# A nanobody against a bacterial CRM domain

The target was a CRM domain-containing protein from Bacillota, a member of a family known for binding RNA.

Target sequence: MLNNQDKKYLRGLAQNLSPLVQIGKSGLSMNVYDTLDTALEAHELVKVNLLKTAPLETREAAIECAANTHAEVVHIVGRTFILYRRSKENKLGLKK

Starting nanobody: QVQLQESGGGLVQPGGSLRLSCAASGGTLSDRPTSWVRQAPGEGREWVSSITAILGTTFYADSVKGRFTIARDNVKNTLYLLMDSLKSDDTAVYYCAKGARRFSLDRADHWGQGTQVTVSS

The site was mostly helical. Target Met30 and Tyr33 offered nonpolar surface, Asn68 and His70 offered hydrogen bonds, and Asp34, Asp37, Glu41 and Glu64 carried negative charge. The binder reached it through all three CDR loops and framework Trp47. Numbering is sequential along each chain, not by an antibody scheme.

All structures and outcomes here came from computation rather than measurement. Each candidate was made from, and compared with, the best design so far, called the reference.

## 1. Pro33→Ile

Binder Pro33, in CDR1, rested against target Asn68. Evaluation of Pro33→Ile suggested essentially unchanged predicted binding, and proline was kept.

Isoleucine preserved the contact and added a backbone hydrogen bond to Asn68; unlike proline, it has an amide hydrogen to donate. Losses elsewhere, including binder Arg32's contact with target His70, may have offset the gain.

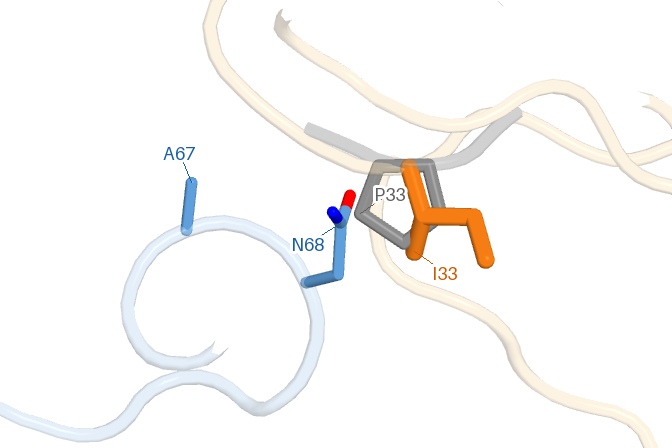
Pro33→Ile beside target Ala67 and Asn68, with the old side chain gray, the new one orange and target residues blue. Here and below, any dashes link polar atoms that lie close in one sampled model; the text counts only contacts that most of the models share.

## 2. Arg101→Phe

Binder Arg101, in CDR3, formed a salt bridge with target Asp37, lay against Tyr33, and hydrogen-bonded to the backbones of Tyr33 and Asn68. Arg101→Phe was predicted to enhance affinity and became the reference.

The ring packed against target Met30, Tyr33 and Asn68, while binder Arg107 took over the pairing with Asp37. Covering this partly nonpolar patch was probably worth more than the lost hydrogen bonds.

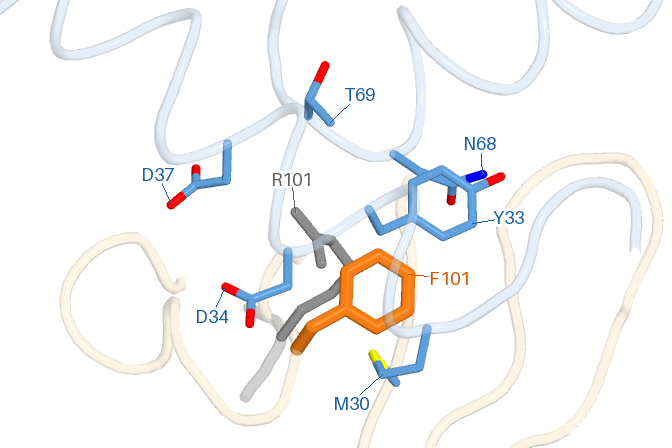
Arg101→Phe among target Met30, Tyr33, Asp37 and Asn68.

## 3. Phe103→Arg

Binder Phe103, in CDR3, spanned target Met30, Tyr33, Asp34 and Asp37. Phe103→Arg was expected to leave the complex about as strong, and the reference stood.

Arginine contacted only Asp34, but made a salt bridge with it. At this boundary between nonpolar and acidic surface, charge pairing apparently compensated for broader packing.

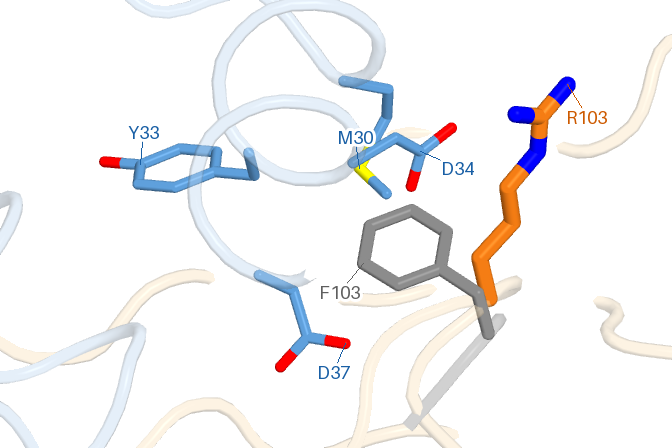
Phe103→Arg facing target Met30, Tyr33, Asp34 and Asp37.

## 4. Leu55→Glu, Phe101→Pro, Arg107→Asn

Binder Leu55, in CDR2, met target Glu64 through packing and a backbone hydrogen bond. In CDR3, Phe101 covered the target's nonpolar patch, and Arg107 paired with target Asp37 and Glu41. With all three changed, the modelled interaction lost much of its strength, and the candidate was dropped.

No reliable pose emerged. Glutamate could have repelled Glu64, proline removed the aromatic ring, and asparagine could form no salt bridges, but these effects could not be separated.

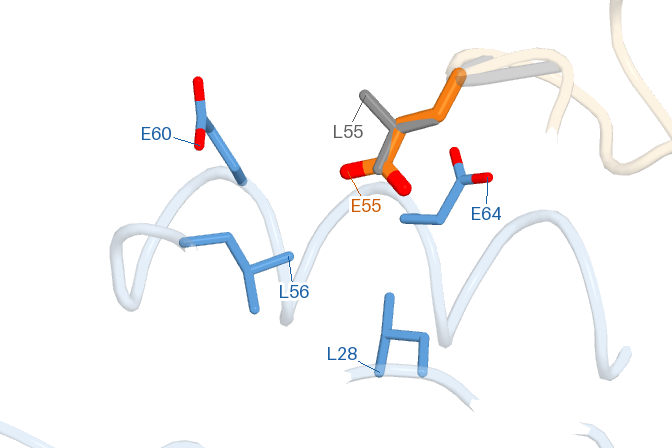
Leu55→Glu near target Glu60 and Glu64, with the variant laid onto the reference pose.

## 5. Pro33→Asp, Arg102→Leu, Arg107→Tyr

Binder Pro33 touched target Asn68, CDR3's Arg102 grazed target Met30 and Asp34, and binder Arg107 paired with target Asp37 and Glu41. The variant showed greatly reduced predicted binding and was discarded.

Its position on the target was uncertain. Removing two positive charges and adding a negative one plausibly made a poor match for an acidic site, although no single change could be blamed.

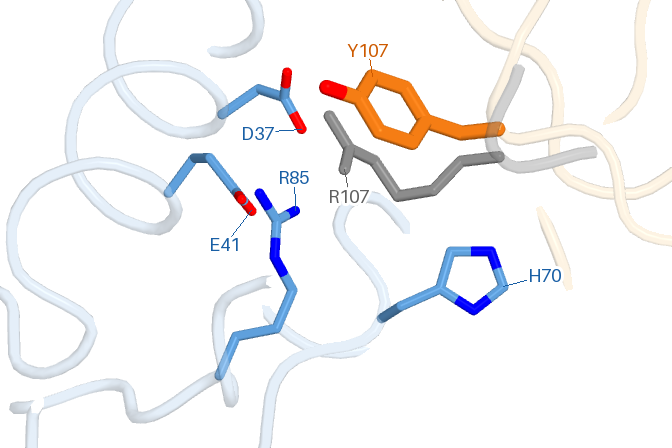
Arg107→Tyr near target Asp37, Glu41, His70 and Arg85, with the variant laid onto the reference pose.

## 6. Gly99→Tyr

Binder Gly99, at the start of CDR3, hydrogen-bonded through its backbone to target His70. Modelling Gly99→Tyr suggested poorer binding, so glycine stayed.

Tyrosine leaned on His70, but the backbone bond disappeared, as did the salt bridge from binder Arg107 to target Glu41. The bulky ring may have displaced the loop.

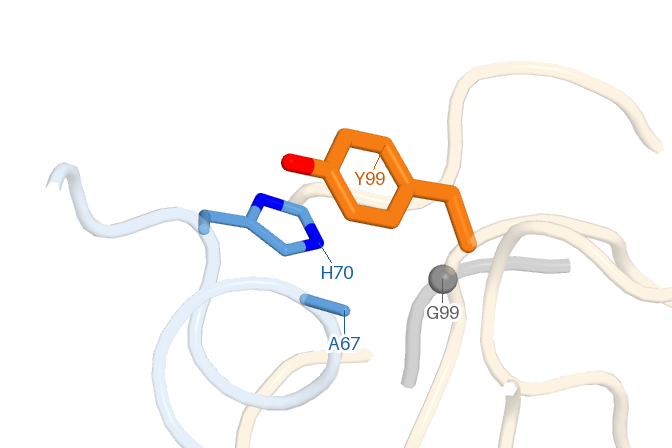
Gly99→Tyr beside target Ala67 and His70.

## 7. Ile54→Arg, Gly56→His, Phe59→Leu

In CDR2, Ile54 lay against target Ile63 and Glu64, with a backbone hydrogen bond to the latter. Binder Gly56 skimmed Glu64, and binder Phe59 covered target Ser29 and Met30. Together the changes were predicted to lower affinity sharply, and none was retained.

The complex could not be modelled with confidence. Lost hydrophobic packing or a strained loop were possible causes, without contacts to confirm either.

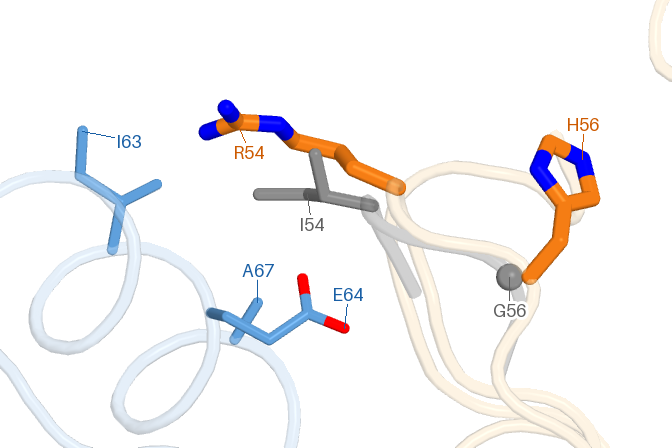
Ile54→Arg and Gly56→His near target Ile63, Glu64 and Ala67, with the variant laid onto the reference pose.

## 8. Phe59→Ala

This change removed the binder ring lying over target Ser29 and Met30. It was expected to weaken the complex greatly, and phenylalanine was kept.

Alanine still reached Met30 but not Ser29. Binder Trp47, Thr52 and Ile54 also lost their packing against target Met30, Asn68 and Ile63, respectively. The ring therefore seemed to help seat this whole side of the nanobody.

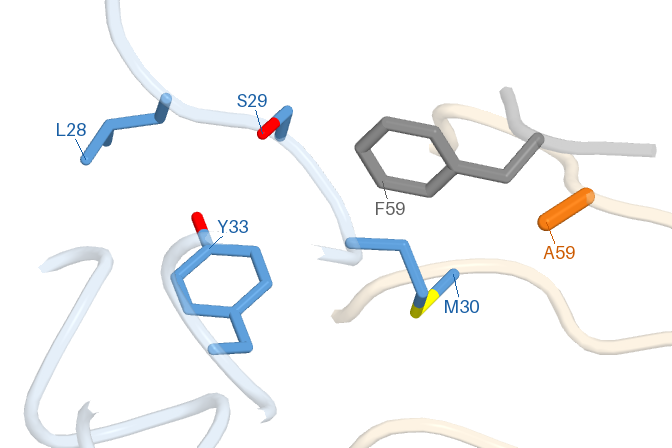
Phe59→Ala beside target Leu28, Ser29, Met30 and Tyr33.

## 9. Gly99→Ser

Here a small polar residue replaced binder Gly99, the backbone partner of target His70. The computed interaction lost strength against the reference, which remained in place.

The hydrogen bond survived, but binder Arg32 and Phe103 no longer packed against target His70 and Asp34, respectively. Since both serine and tyrosine fared worse, the loop probably depended on glycine's minimal size or backbone freedom.

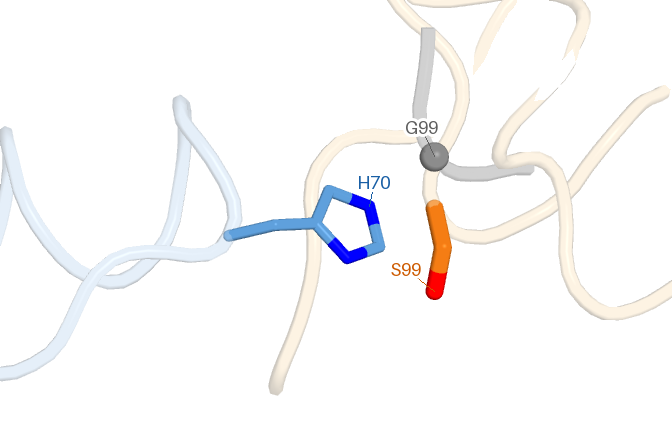
Gly99→Ser beside target His70.

## 10. Phe103→Ile

Binder Phe103 still lay across target Met30, Tyr33, Asp34 and Asp37. The Phe103→Ile variant showed about the same predicted binding and was not adopted.

Isoleucine retained only the Asp34 contact, and binder Ile54 gained one with target Ala67. With both isoleucine and arginine tolerated, the ring's wide reach apparently contributed little, and a salt bridge was not required to replace it.

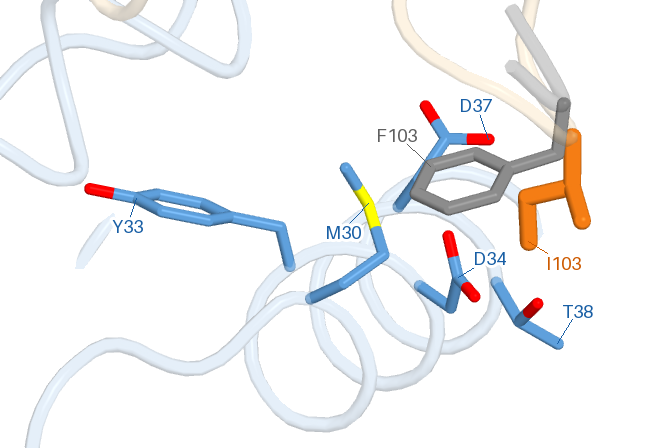
Phe103→Ile facing target Met30, Tyr33, Asp34 and Asp37.

## 11. Pro33→Leu, Phe103→Arg, Asp109→Glu

Binder Pro33 touched target Asn68, binder Phe103 covered the surface around target Asp34, and CDR3's Asp109 only just reached target His70. Calculations on the combination suggested better binding, and it became the reference.

Leu33 added a backbone hydrogen bond to Asn68, Arg103 formed a salt bridge with Asp34, and the longer Glu109 packed against and hydrogen-bonded to His70. Arg103 alone had been neutral, which pointed to the other changes or their combined effect without isolating either.

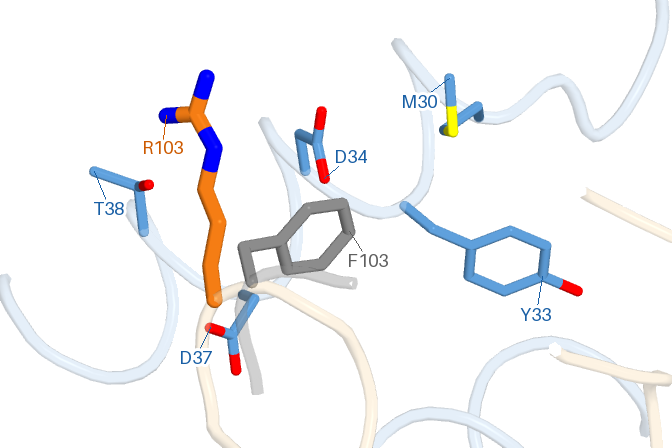
Phe103→Arg among target Met30, Tyr33, Asp34, Asp37 and Thr38.

## 12. Arg107→Leu

Binder Arg107 now paired with target Glu41 and hydrogen-bonded to the backbone of target Arg86, but also pressed against the target's like-charged Arg85. Arg107→Leu was predicted to preserve affinity, and the reference was unchanged.

Leucine made only glancing contact with target His70 and Arg85. Relief from repulsion may have balanced the lost polar bonds.

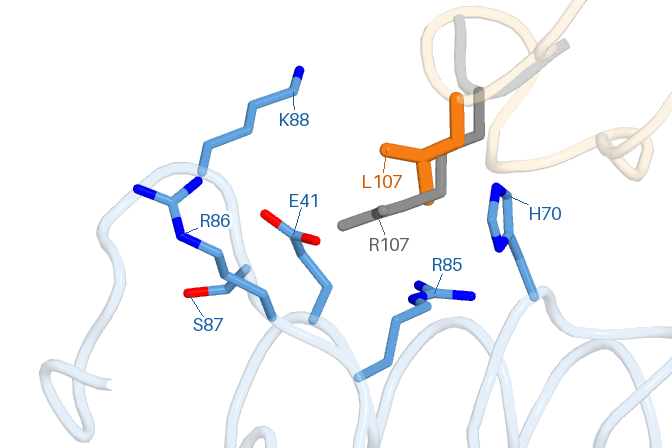
Arg107→Leu near target Glu41, His70, Arg85 and Arg86.

## 13. Ala53→Ser, Arg103→Ser, Arg107→Leu

Binder Ala53, in CDR2, made a backbone hydrogen bond to target Asn68, while binder Arg103 and Arg107 paired with target Asp34 and Glu41, respectively. The changes were expected to weaken the complex and were set aside.

Ser53 added hydrogen bonds to target Glu64 and Asn68, Ser103 bonded to Asp34, and Leu107 rested on target His70. Each arginine had seemed dispensable alone, but losing both may have cost too much positive charge. A penalty from Ser53 could not be excluded.

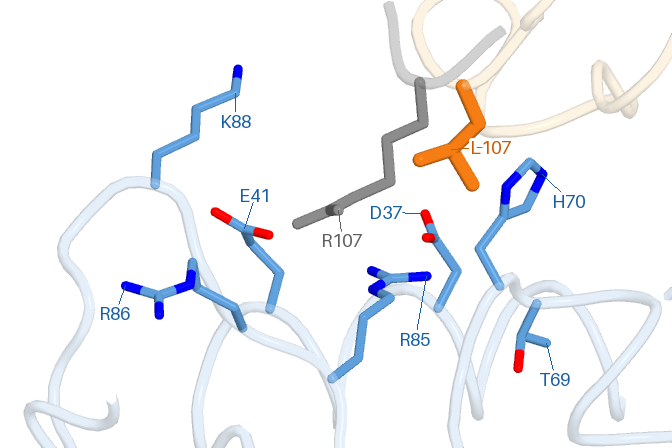
Arg107→Leu amid target Asp37, Glu41, His70 and Arg85.

## 14. Ser104→Asn

Binder Ser104, in CDR3, hydrogen-bonded to target Asp37. With Ser104→Asn, the modelled interaction gained strength, and this candidate became the reference.

Asparagine merely brushed Asp37, while binder Arg32 gained a hydrogen bond to target His70. The local contacts did not explain the improvement; a small shift of the loops was one possibility.

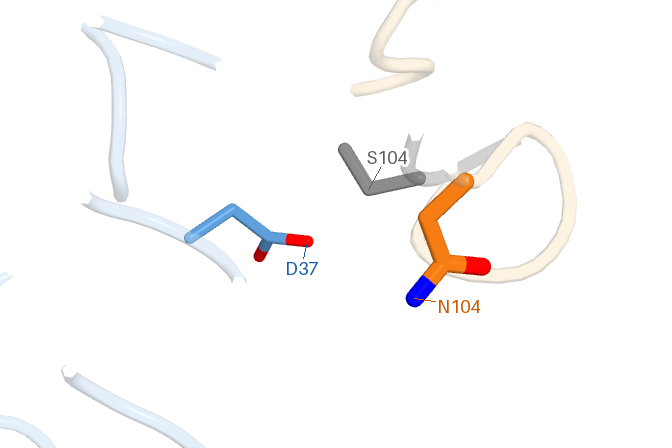
Ser104→Asn beside target Asp37, with the old binder laid onto the new pose.

## 15. Leu33→His

Binder Leu33 engaged target Asn68 through packing and a backbone hydrogen bond. The Leu33→His variant showed much weaker predicted binding, so leucine stayed.

Histidine kept both contacts and added a bond to Asn68's backbone. However, binder Arg102 and Arg103 lost their backbone hydrogen bonds to target Asp34. The polar ring may have disturbed CDR3 from a position where proline, isoleucine and leucine had all fitted.

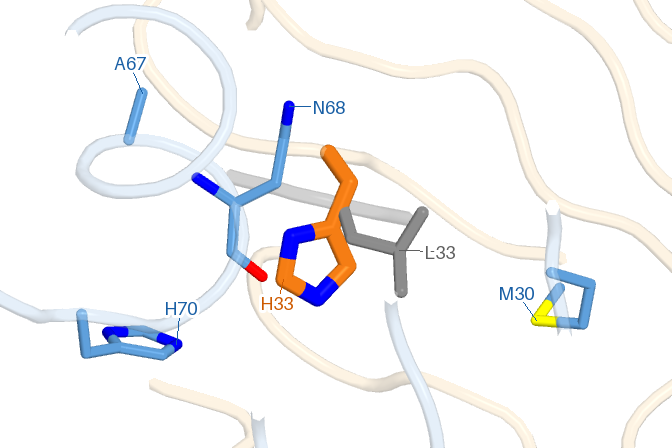
Leu33→His near target Met30, Ala67, Asn68 and His70.

## 16. Ala53→Gly, Asn104→Ser, Arg107→Leu

Binder Ala53 bonded through its backbone to target Asn68, binder Asn104 grazed target Asp37, and binder Arg107 formed salt bridges with Asp37 and Glu41. The combination was predicted to lower affinity greatly and was not kept.

All three new residues made only marginal contact, and the hydrogen bonds from binder Arg32 to target His70 and from the binder's Arg103 backbone to target Asp34 vanished. Reversing Ser104→Asn probably contributed, and glycine may have loosened CDR2, but their shares were unresolved.

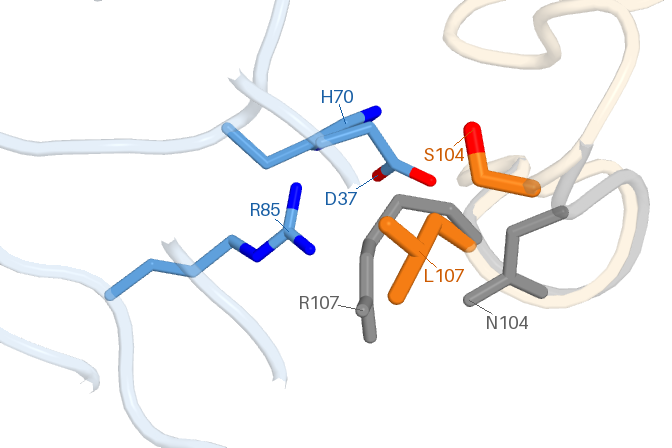
Arg107→Leu and Asn104→Ser near target Asp37, His70 and Arg85, with the old binder laid onto the new pose.

## The resulting design

Candidate 14 was best overall, carrying Pro33→Leu, Arg101→Phe, Phe103→Arg, Ser104→Asn and Asp109→Glu. Its predicted binding was far better than the starting nanobody's, and its interface was modelled with confidence.

Final sequence: QVQLQESGGGLVQPGGSLRLSCAASGGTLSDRLTSWVRQAPGEGREWVSSITAILGTTFYADSVKGRFTIARDNVKNTLYLLMDSLKSDDTAVYYCAKGAFRRNLDRAEHWGQGTQVTVSS

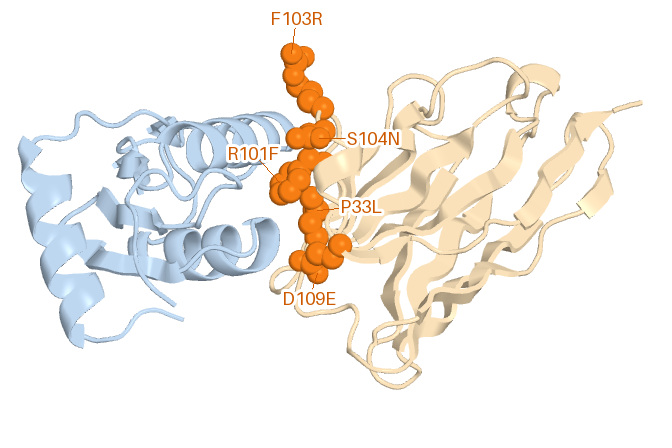
The final complex, with the target pale blue, the binder pale orange and side chains differing from the start as orange spheres.

## What this target asked of a binder

The predictions favored aromatic rings at binder positions 59 and 101, on the surface around target Met30 and Tyr33. Backbone hydrogen bonds tied binder positions 33 and 53 to target Asn68, 54 and 55 to target Glu64, and 102 and 103 to target Asp34. An aliphatic residue suited binder position 33, glycine suited 99, and asparagine outperformed serine at 104. Binder Glu109 reached target His70, though its benefit was never isolated.

They also favored a positively charged CDR3 opposite target Asp34, Asp37 and Glu41. Binder positions 103 and 107 tolerated single replacements, but both candidates that removed two arginines, alongside a third change, fared worse. The clearest changes to avoid were trimming Phe59 to alanine, adding a side chain at 99 and placing histidine at 33. An extra local hydrogen bond was no guarantee of better predicted binding when contacts elsewhere gave way.